The binder, a nanobody, covers the face of a β-sheet and an adjoining loop on ribosome hibernation promoting factor from Planctomycetota. This surface has a greasy middle bordered by acidic and basic side chains. Every structure here, and every gain, loss or tie, is estimated by computation rather than measured.

Target sequence: MNSPMKINTIARHVELTQTIEEYVMKKAERLPRYFDRIESIEIIIDKSHHDFEIEVISYIEHGDPIVARSESQDMYACIDQCMDRAVRQLSDHKSRLQDRKHNTGS

Starting nanobody: QVQLQESGGGLVQAGGSLRLSCAASGYDISNRLVGWYRQAPGKEREFVAAINRVGNTKYADSVKGRFTISRDNAKNTVYLQMNSLKPEDTAVYYCAALSGSYDSGFYWGQGTQVTVSS

Numbering is sequential along each chain, not by an antibody scheme. Mutations are always in the binder.

## Round 1: position 58

What does K to M at position 58, in CDR2, do?

Result: The variant underperforms the starting design in silico. Methionine still rests against target Y59 but loses lysine's hydrogen bond to target S40. It also removes a positive charge near target E39, which may matter more.

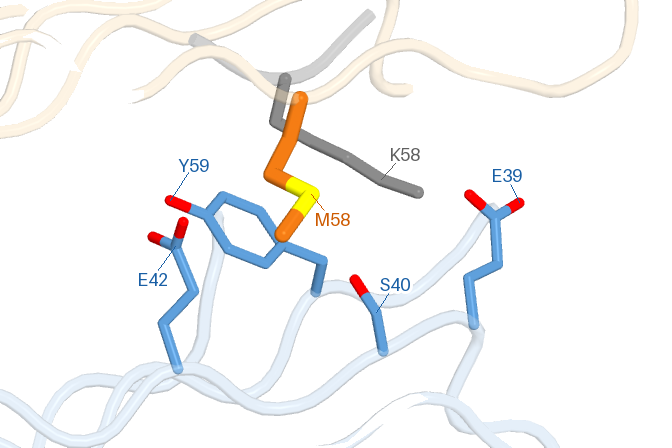
K to M at position 58 beside target E39, S40 and Y59, with the old side chain gray, the new one orange and target residues blue. These views use one predicted model apiece and draw its polar contacts as dashes; the discussion ignores those that don't recur across predictions.

## Round 2: position 52

How does N to V at position 52, in CDR2, fare?

Result: It is expected to reduce affinity sharply. Asparagine hydrogen-bonds to target E42 and lies against I44, whereas the variant has no reliably modelled binding mode. Valine cannot supply that bond, a likely cause.

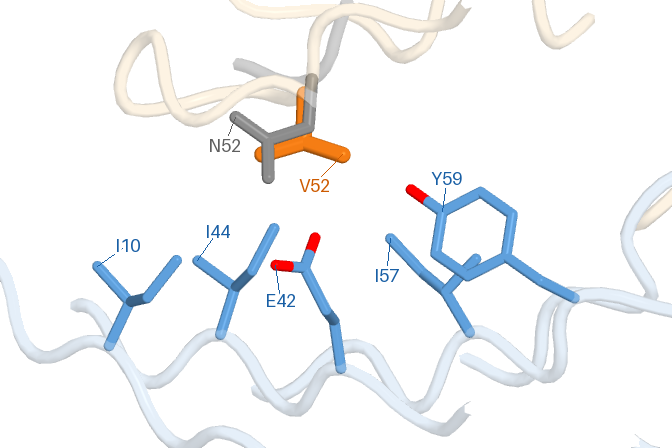
N to V at position 52, with target E42 and I44.

## Round 3: position 102

Does Y to K at position 102, in CDR3, matter?

Result: It scores level with the running best and is not kept. Tyrosine leans on target R69 and S70, while lysine only grazes R69, so the ring seems dispensable.

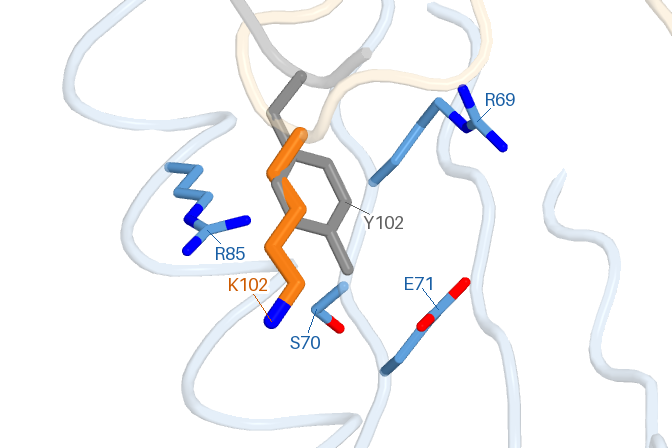
Y to K at position 102, with target R69, S70 and R85.

## Round 4: positions 32, 54 and 101

What follows from R to E at position 32, V to F at 54 and S to R at 101, one in each CDR?

Result: The variant is a far poorer predicted binder, with no dependable placement. In the running best, R32 lies near target R69, V54 fits against target I10 and R12, and S101 shares a backbone hydrogen bond with R69. Crowding or charge repulsion could contribute, but no mutation can be singled out.

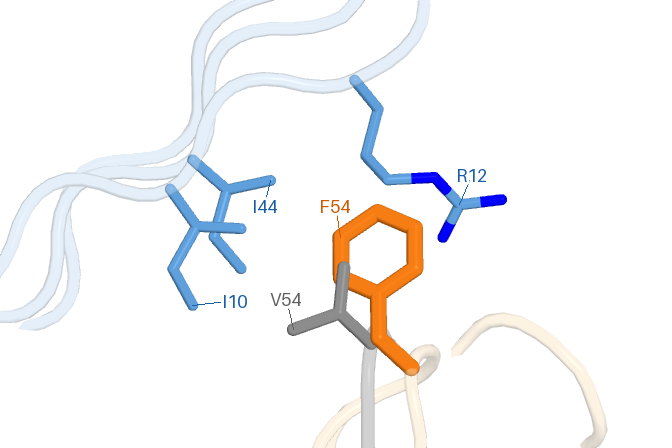
V to F at position 54, with target I10, R12 and I44.

## Round 5: positions 52 and 53

What if CDR2 takes N to W at position 52 and R to Y at 53?

Result: The pair scores far below the running best. No convincing complex emerges. The rings replace both the hydrogen bond to target E42 and arginine's salt bridges to target D46 and E53, so lost polar pairing is a plausible reason.

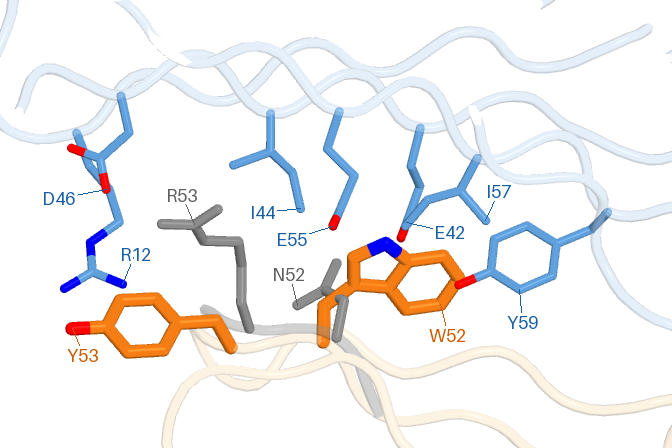
N to W at position 52 and R to Y at 53, overlaid on the earlier pose, with target E42, I44 and D46.

## Round 6: positions 52 and 102

And N to H at position 52 with Y to R at 102?

Result: This is expected to be a much weaker binder, and its position is uncertain. Histidine may lack asparagine's geometry for bonding to target E42. Since position 102 tolerates lysine, suspicion falls on 52, without proof.

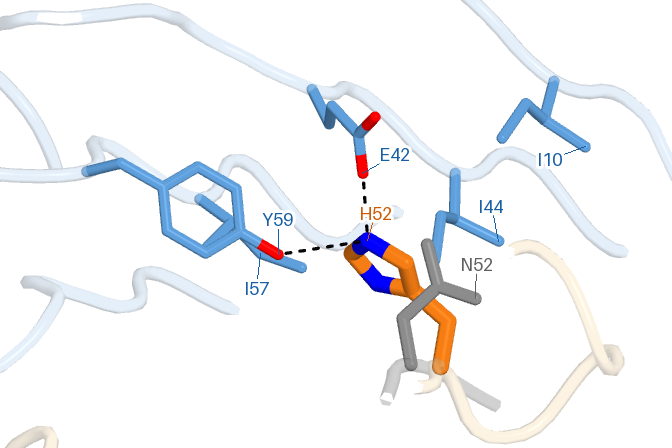
N to H at position 52, with target E42 and I44.

## Round 7: position 33

What comes of L to V at position 33, in CDR1?

Result: It underperforms heavily in silico. Leucine reaches target I57 in the greasy middle, while the variant finds no trustworthy pose. The shorter valine probably leaves that patch poorly covered.

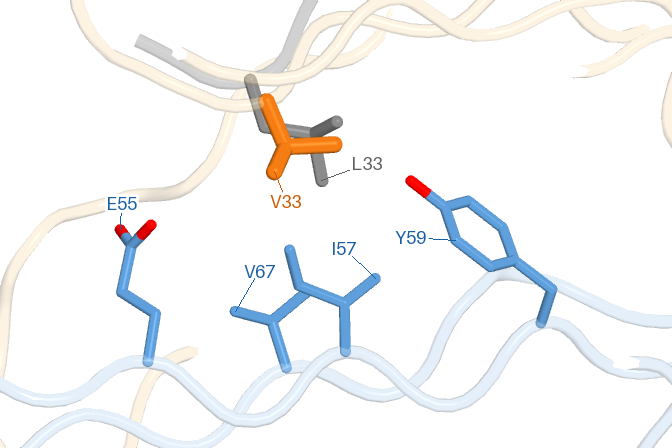
L to V at position 33, with target I57, Y59 and V67.

## Round 8: positions 50 and 53

How about A to S at position 50 with R to Y at 53, both in CDR2?

Result: The mutations are expected to reduce affinity greatly, and the docking becomes unreliable. Alanine only brushes target Y59, so the likelier culprit is the loss of the positive charge facing target D46 and E53.

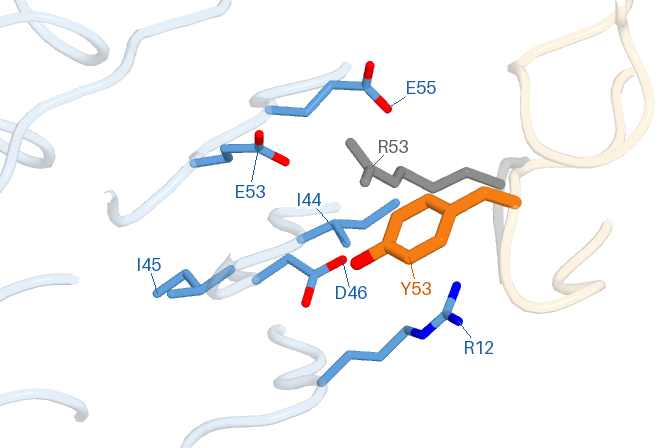
R to Y at position 53, overlaid on the earlier pose, with target D46 and E53.

## Round 9: positions 52, 53 and 98

What happens with N to F at position 52, R to Y at 53 and, in CDR3, L to Y at 98?

Result: The variant scores far below the running best and cannot be placed with confidence. CDR2 again gives up its partners for the target's acids, and a bulkier ring replaces the leucine resting on target V67 and R69. These effects cannot be separated.

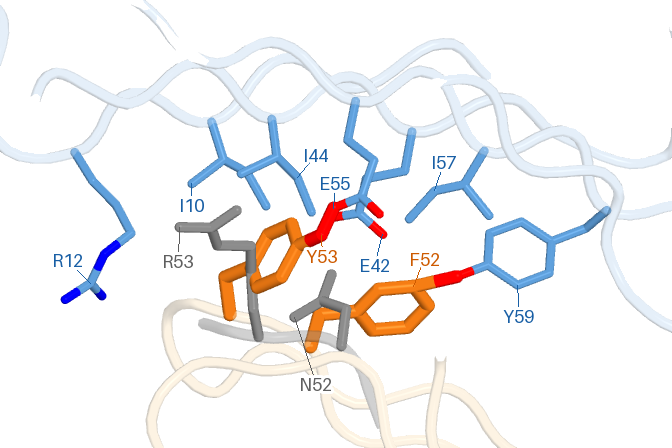
N to F at position 52 and R to Y at 53, with target E42, I44 and E55.

## Round 10: positions 32, 33 and 98

Where do R to H at position 32, L to N at 33 and L to I at 98 lead?

Result: They give a much poorer predicted binder with no settled pose. A polar asparagine in place of the leucine on target I57 looks unsuitable, though the other mutations may share the blame.

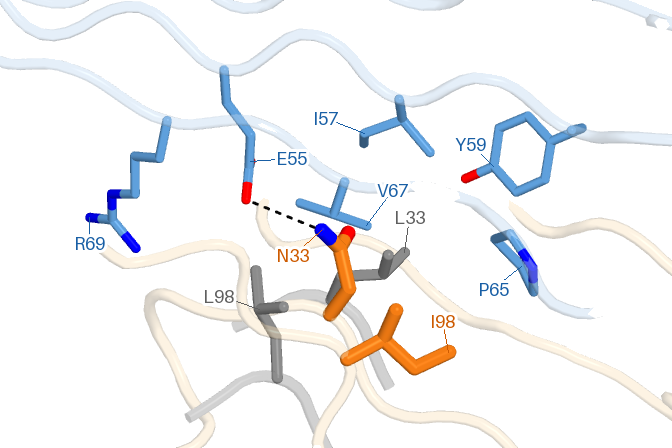
L to N at position 33 and L to I at 98, with target I57, V67 and R69.

## Round 11: positions 53, 56 and 102

What about R to K at position 53 and N to G at 56, in CDR2, with Y to Q at 102?

Result: The variant outperforms the running best in silico, and all three mutations carry forward. Lysine keeps the salt bridges to target D46 and E53 and adds packing and a backbone hydrogen bond with target R12. Glycine drops asparagine's faint contacts, glutamine only skims target R69 and R85, and binder K58 loses its bond to S40. Position 53 offers the clearest explanation but is not tested alone.

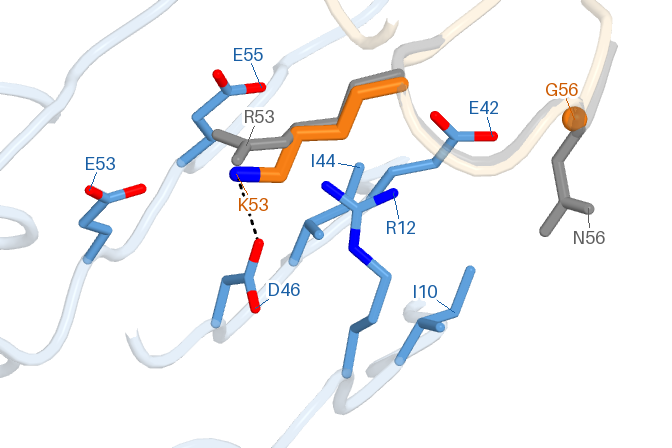
R to K at position 53 and N to G at 56, with target R12, D46 and E53.

## Round 12: position 100

What does G to D at position 100, in CDR3, bring?

Result: It is expected to enhance affinity and joins the running best. Both residues make only glancing contact with target R69, so direct contacts do not explain the gain, though an acid may suit that basic neighbor. Elsewhere, binder L33 and F106 gain contact with target P65, while binder F47 loses it.

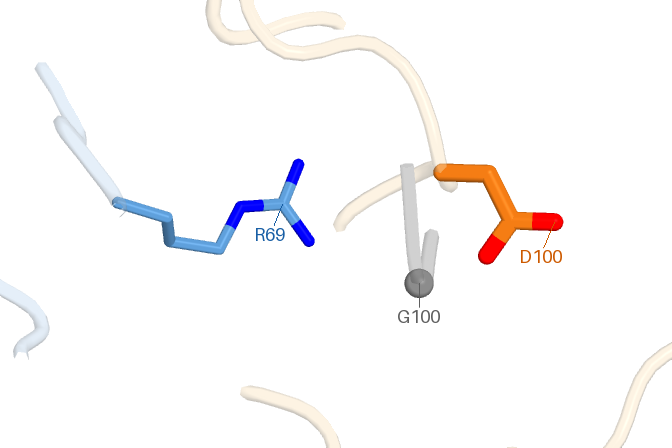
G to D at position 100, with target R69.

## Round 13: position 104

How does S to A at position 104, in CDR3, compare?

Result: It scores below the running best. Alanine still touches target V67 but lacks the hydroxyl that bonds to its backbone, which probably accounts for the drop.

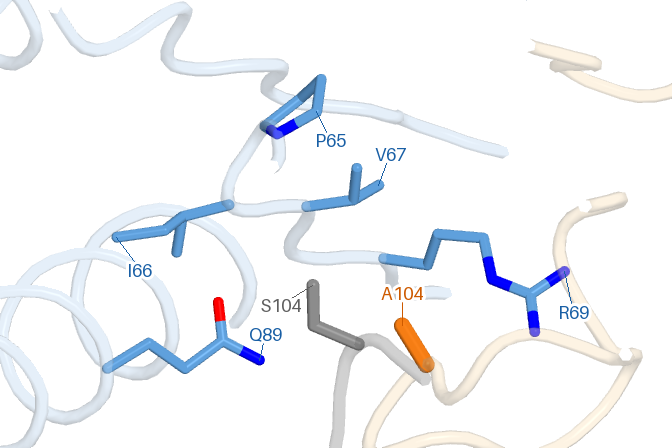
S to A at position 104, with target V67 and R69.

## Round 14: positions 33 and 100

What do L to F at position 33 and D to E at 100 do together?

Result: The variant is expected to be a much stronger binder and becomes the running best. Leucine touches target I57 and P65, and phenylalanine adds Y59 and V67, apparently covering the greasy middle more fully. Glutamate gains a backbone hydrogen bond with target R69, and binder R32 pairs with target E53, although binder S99, S101 and S104 each lose a hydrogen bond. The credit belongs to the pair.

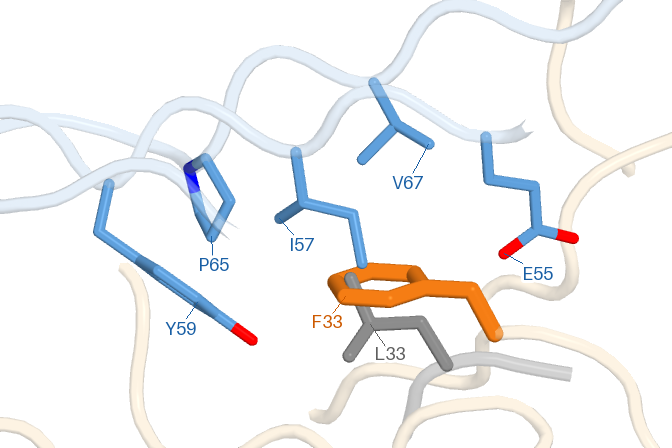
L to F at position 33, with target I57, Y59, P65 and V67.

## Round 15: position 33

What is the effect of F to Y at position 33?

Result: Tyrosine underperforms phenylalanine in silico. It keeps target I57 and V67 but loses Y59 and P65, and binder K58 loses a salt bridge to target E39. The hydroxyl seems to fit this nonpolar patch poorly.

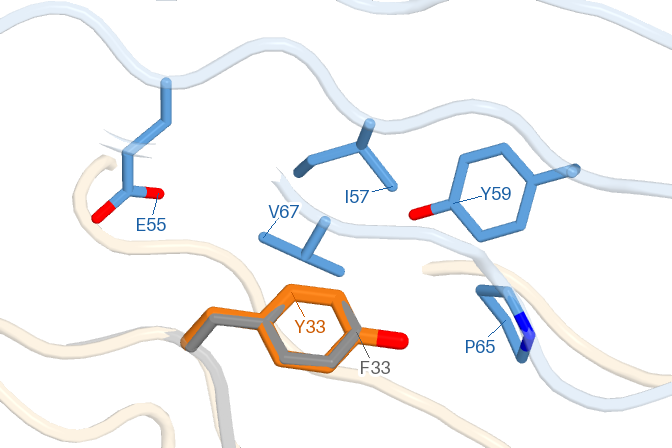
F to Y at position 33, with target I57, Y59, P65 and V67.

## Round 16: positions 31 and 106

What of N to T at position 31, in CDR1, with F to L at 106, in CDR3?

Result: This is a far poorer predicted binder. Position 31 is peripheral either way, but leucine loses phenylalanine's contact with target V67, and binder R32 parts from target E53. The missing ring is a plausible, unconfirmed cause.

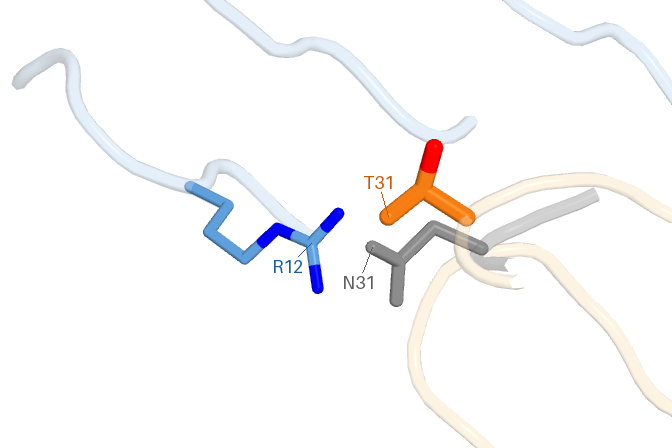
N to T at position 31, with target R12.

## Round 17: position 58

Does K to R at position 58 change anything?

Result: Predicted affinity is about unchanged, and lysine stays. Both residues pair with target E39 and rest on Y59. Arginine's extra hydrogen bond to target S40 brings no clear benefit, suggesting that charge is what counts.

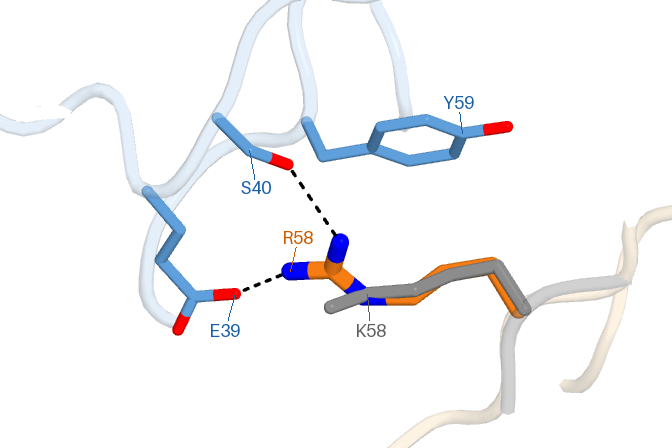
K to R at position 58, with target E39, S40 and Y59.

## Round 18: positions 33, 52 and 100

How do F to W at position 33, N to L at 52 and E to N at 100 fare?

Result: The variant scores far below the running best, with no credible binding mode. Leucine cannot bond to target E42, tryptophan may crowd the patch around target I57, and the acid near target R69 is gone. Any of these could contribute.

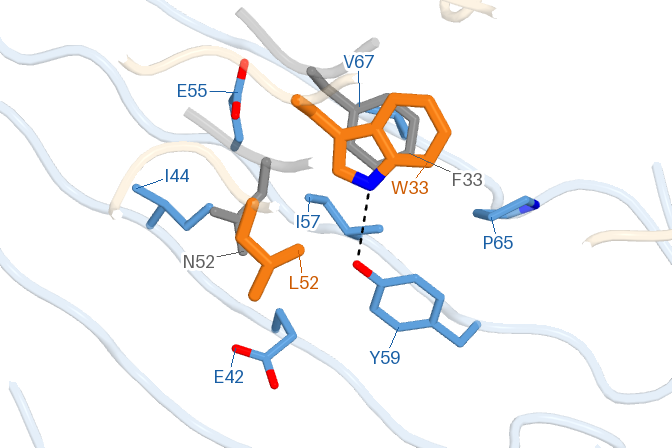
F to W at position 33 and N to L at 52, with target E42, I57 and Y59.

## What this target wants

The best design comes from round 14 and is a far better predicted binder than the start. It carries F33, K53, G56, E100 and Q102.

Final nanobody: QVQLQESGGGLVQAGGSLRLSCAASGYDISNRFVGWYRQAPGKEREFVAAINKVGGTKYADSVKGRFTISRDNAKNTVYLQMNSLKPEDTAVYYCAALSESQDSGFYWGQGTQVTVSS

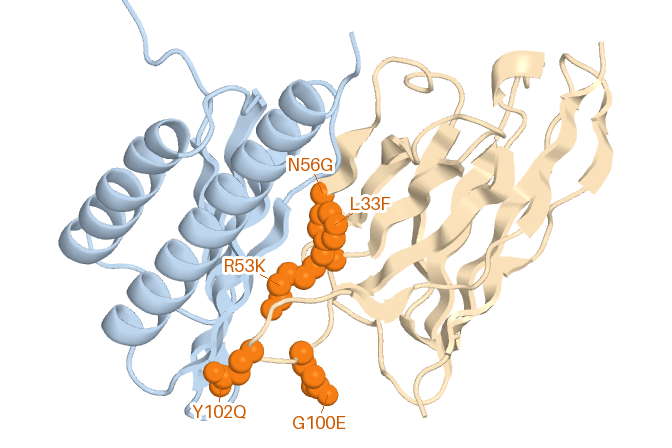
The final complex, with the target pale blue, the binder pale orange and side chains that differ from the start as orange spheres.

The predictions favor a nonpolar center, with binder F33 over target I57, Y59, P65 and V67, flanked by binder L98 and F106. Around it, they favor binder N52 bonding to target E42, a positive side chain at 53 for target D46 and E53, and another at 58 for target E39. In CDR3, they favor an acid at 100 near target R69 and serine's hydroxyl at 104, while 102 is more forgiving.

They argue against valine or tyrosine at 33, an uncharged residue at 58 and replacing N52. Tyrosine at 53 and leucine at 106 also look unfavorable, though both appear only alongside other mutations.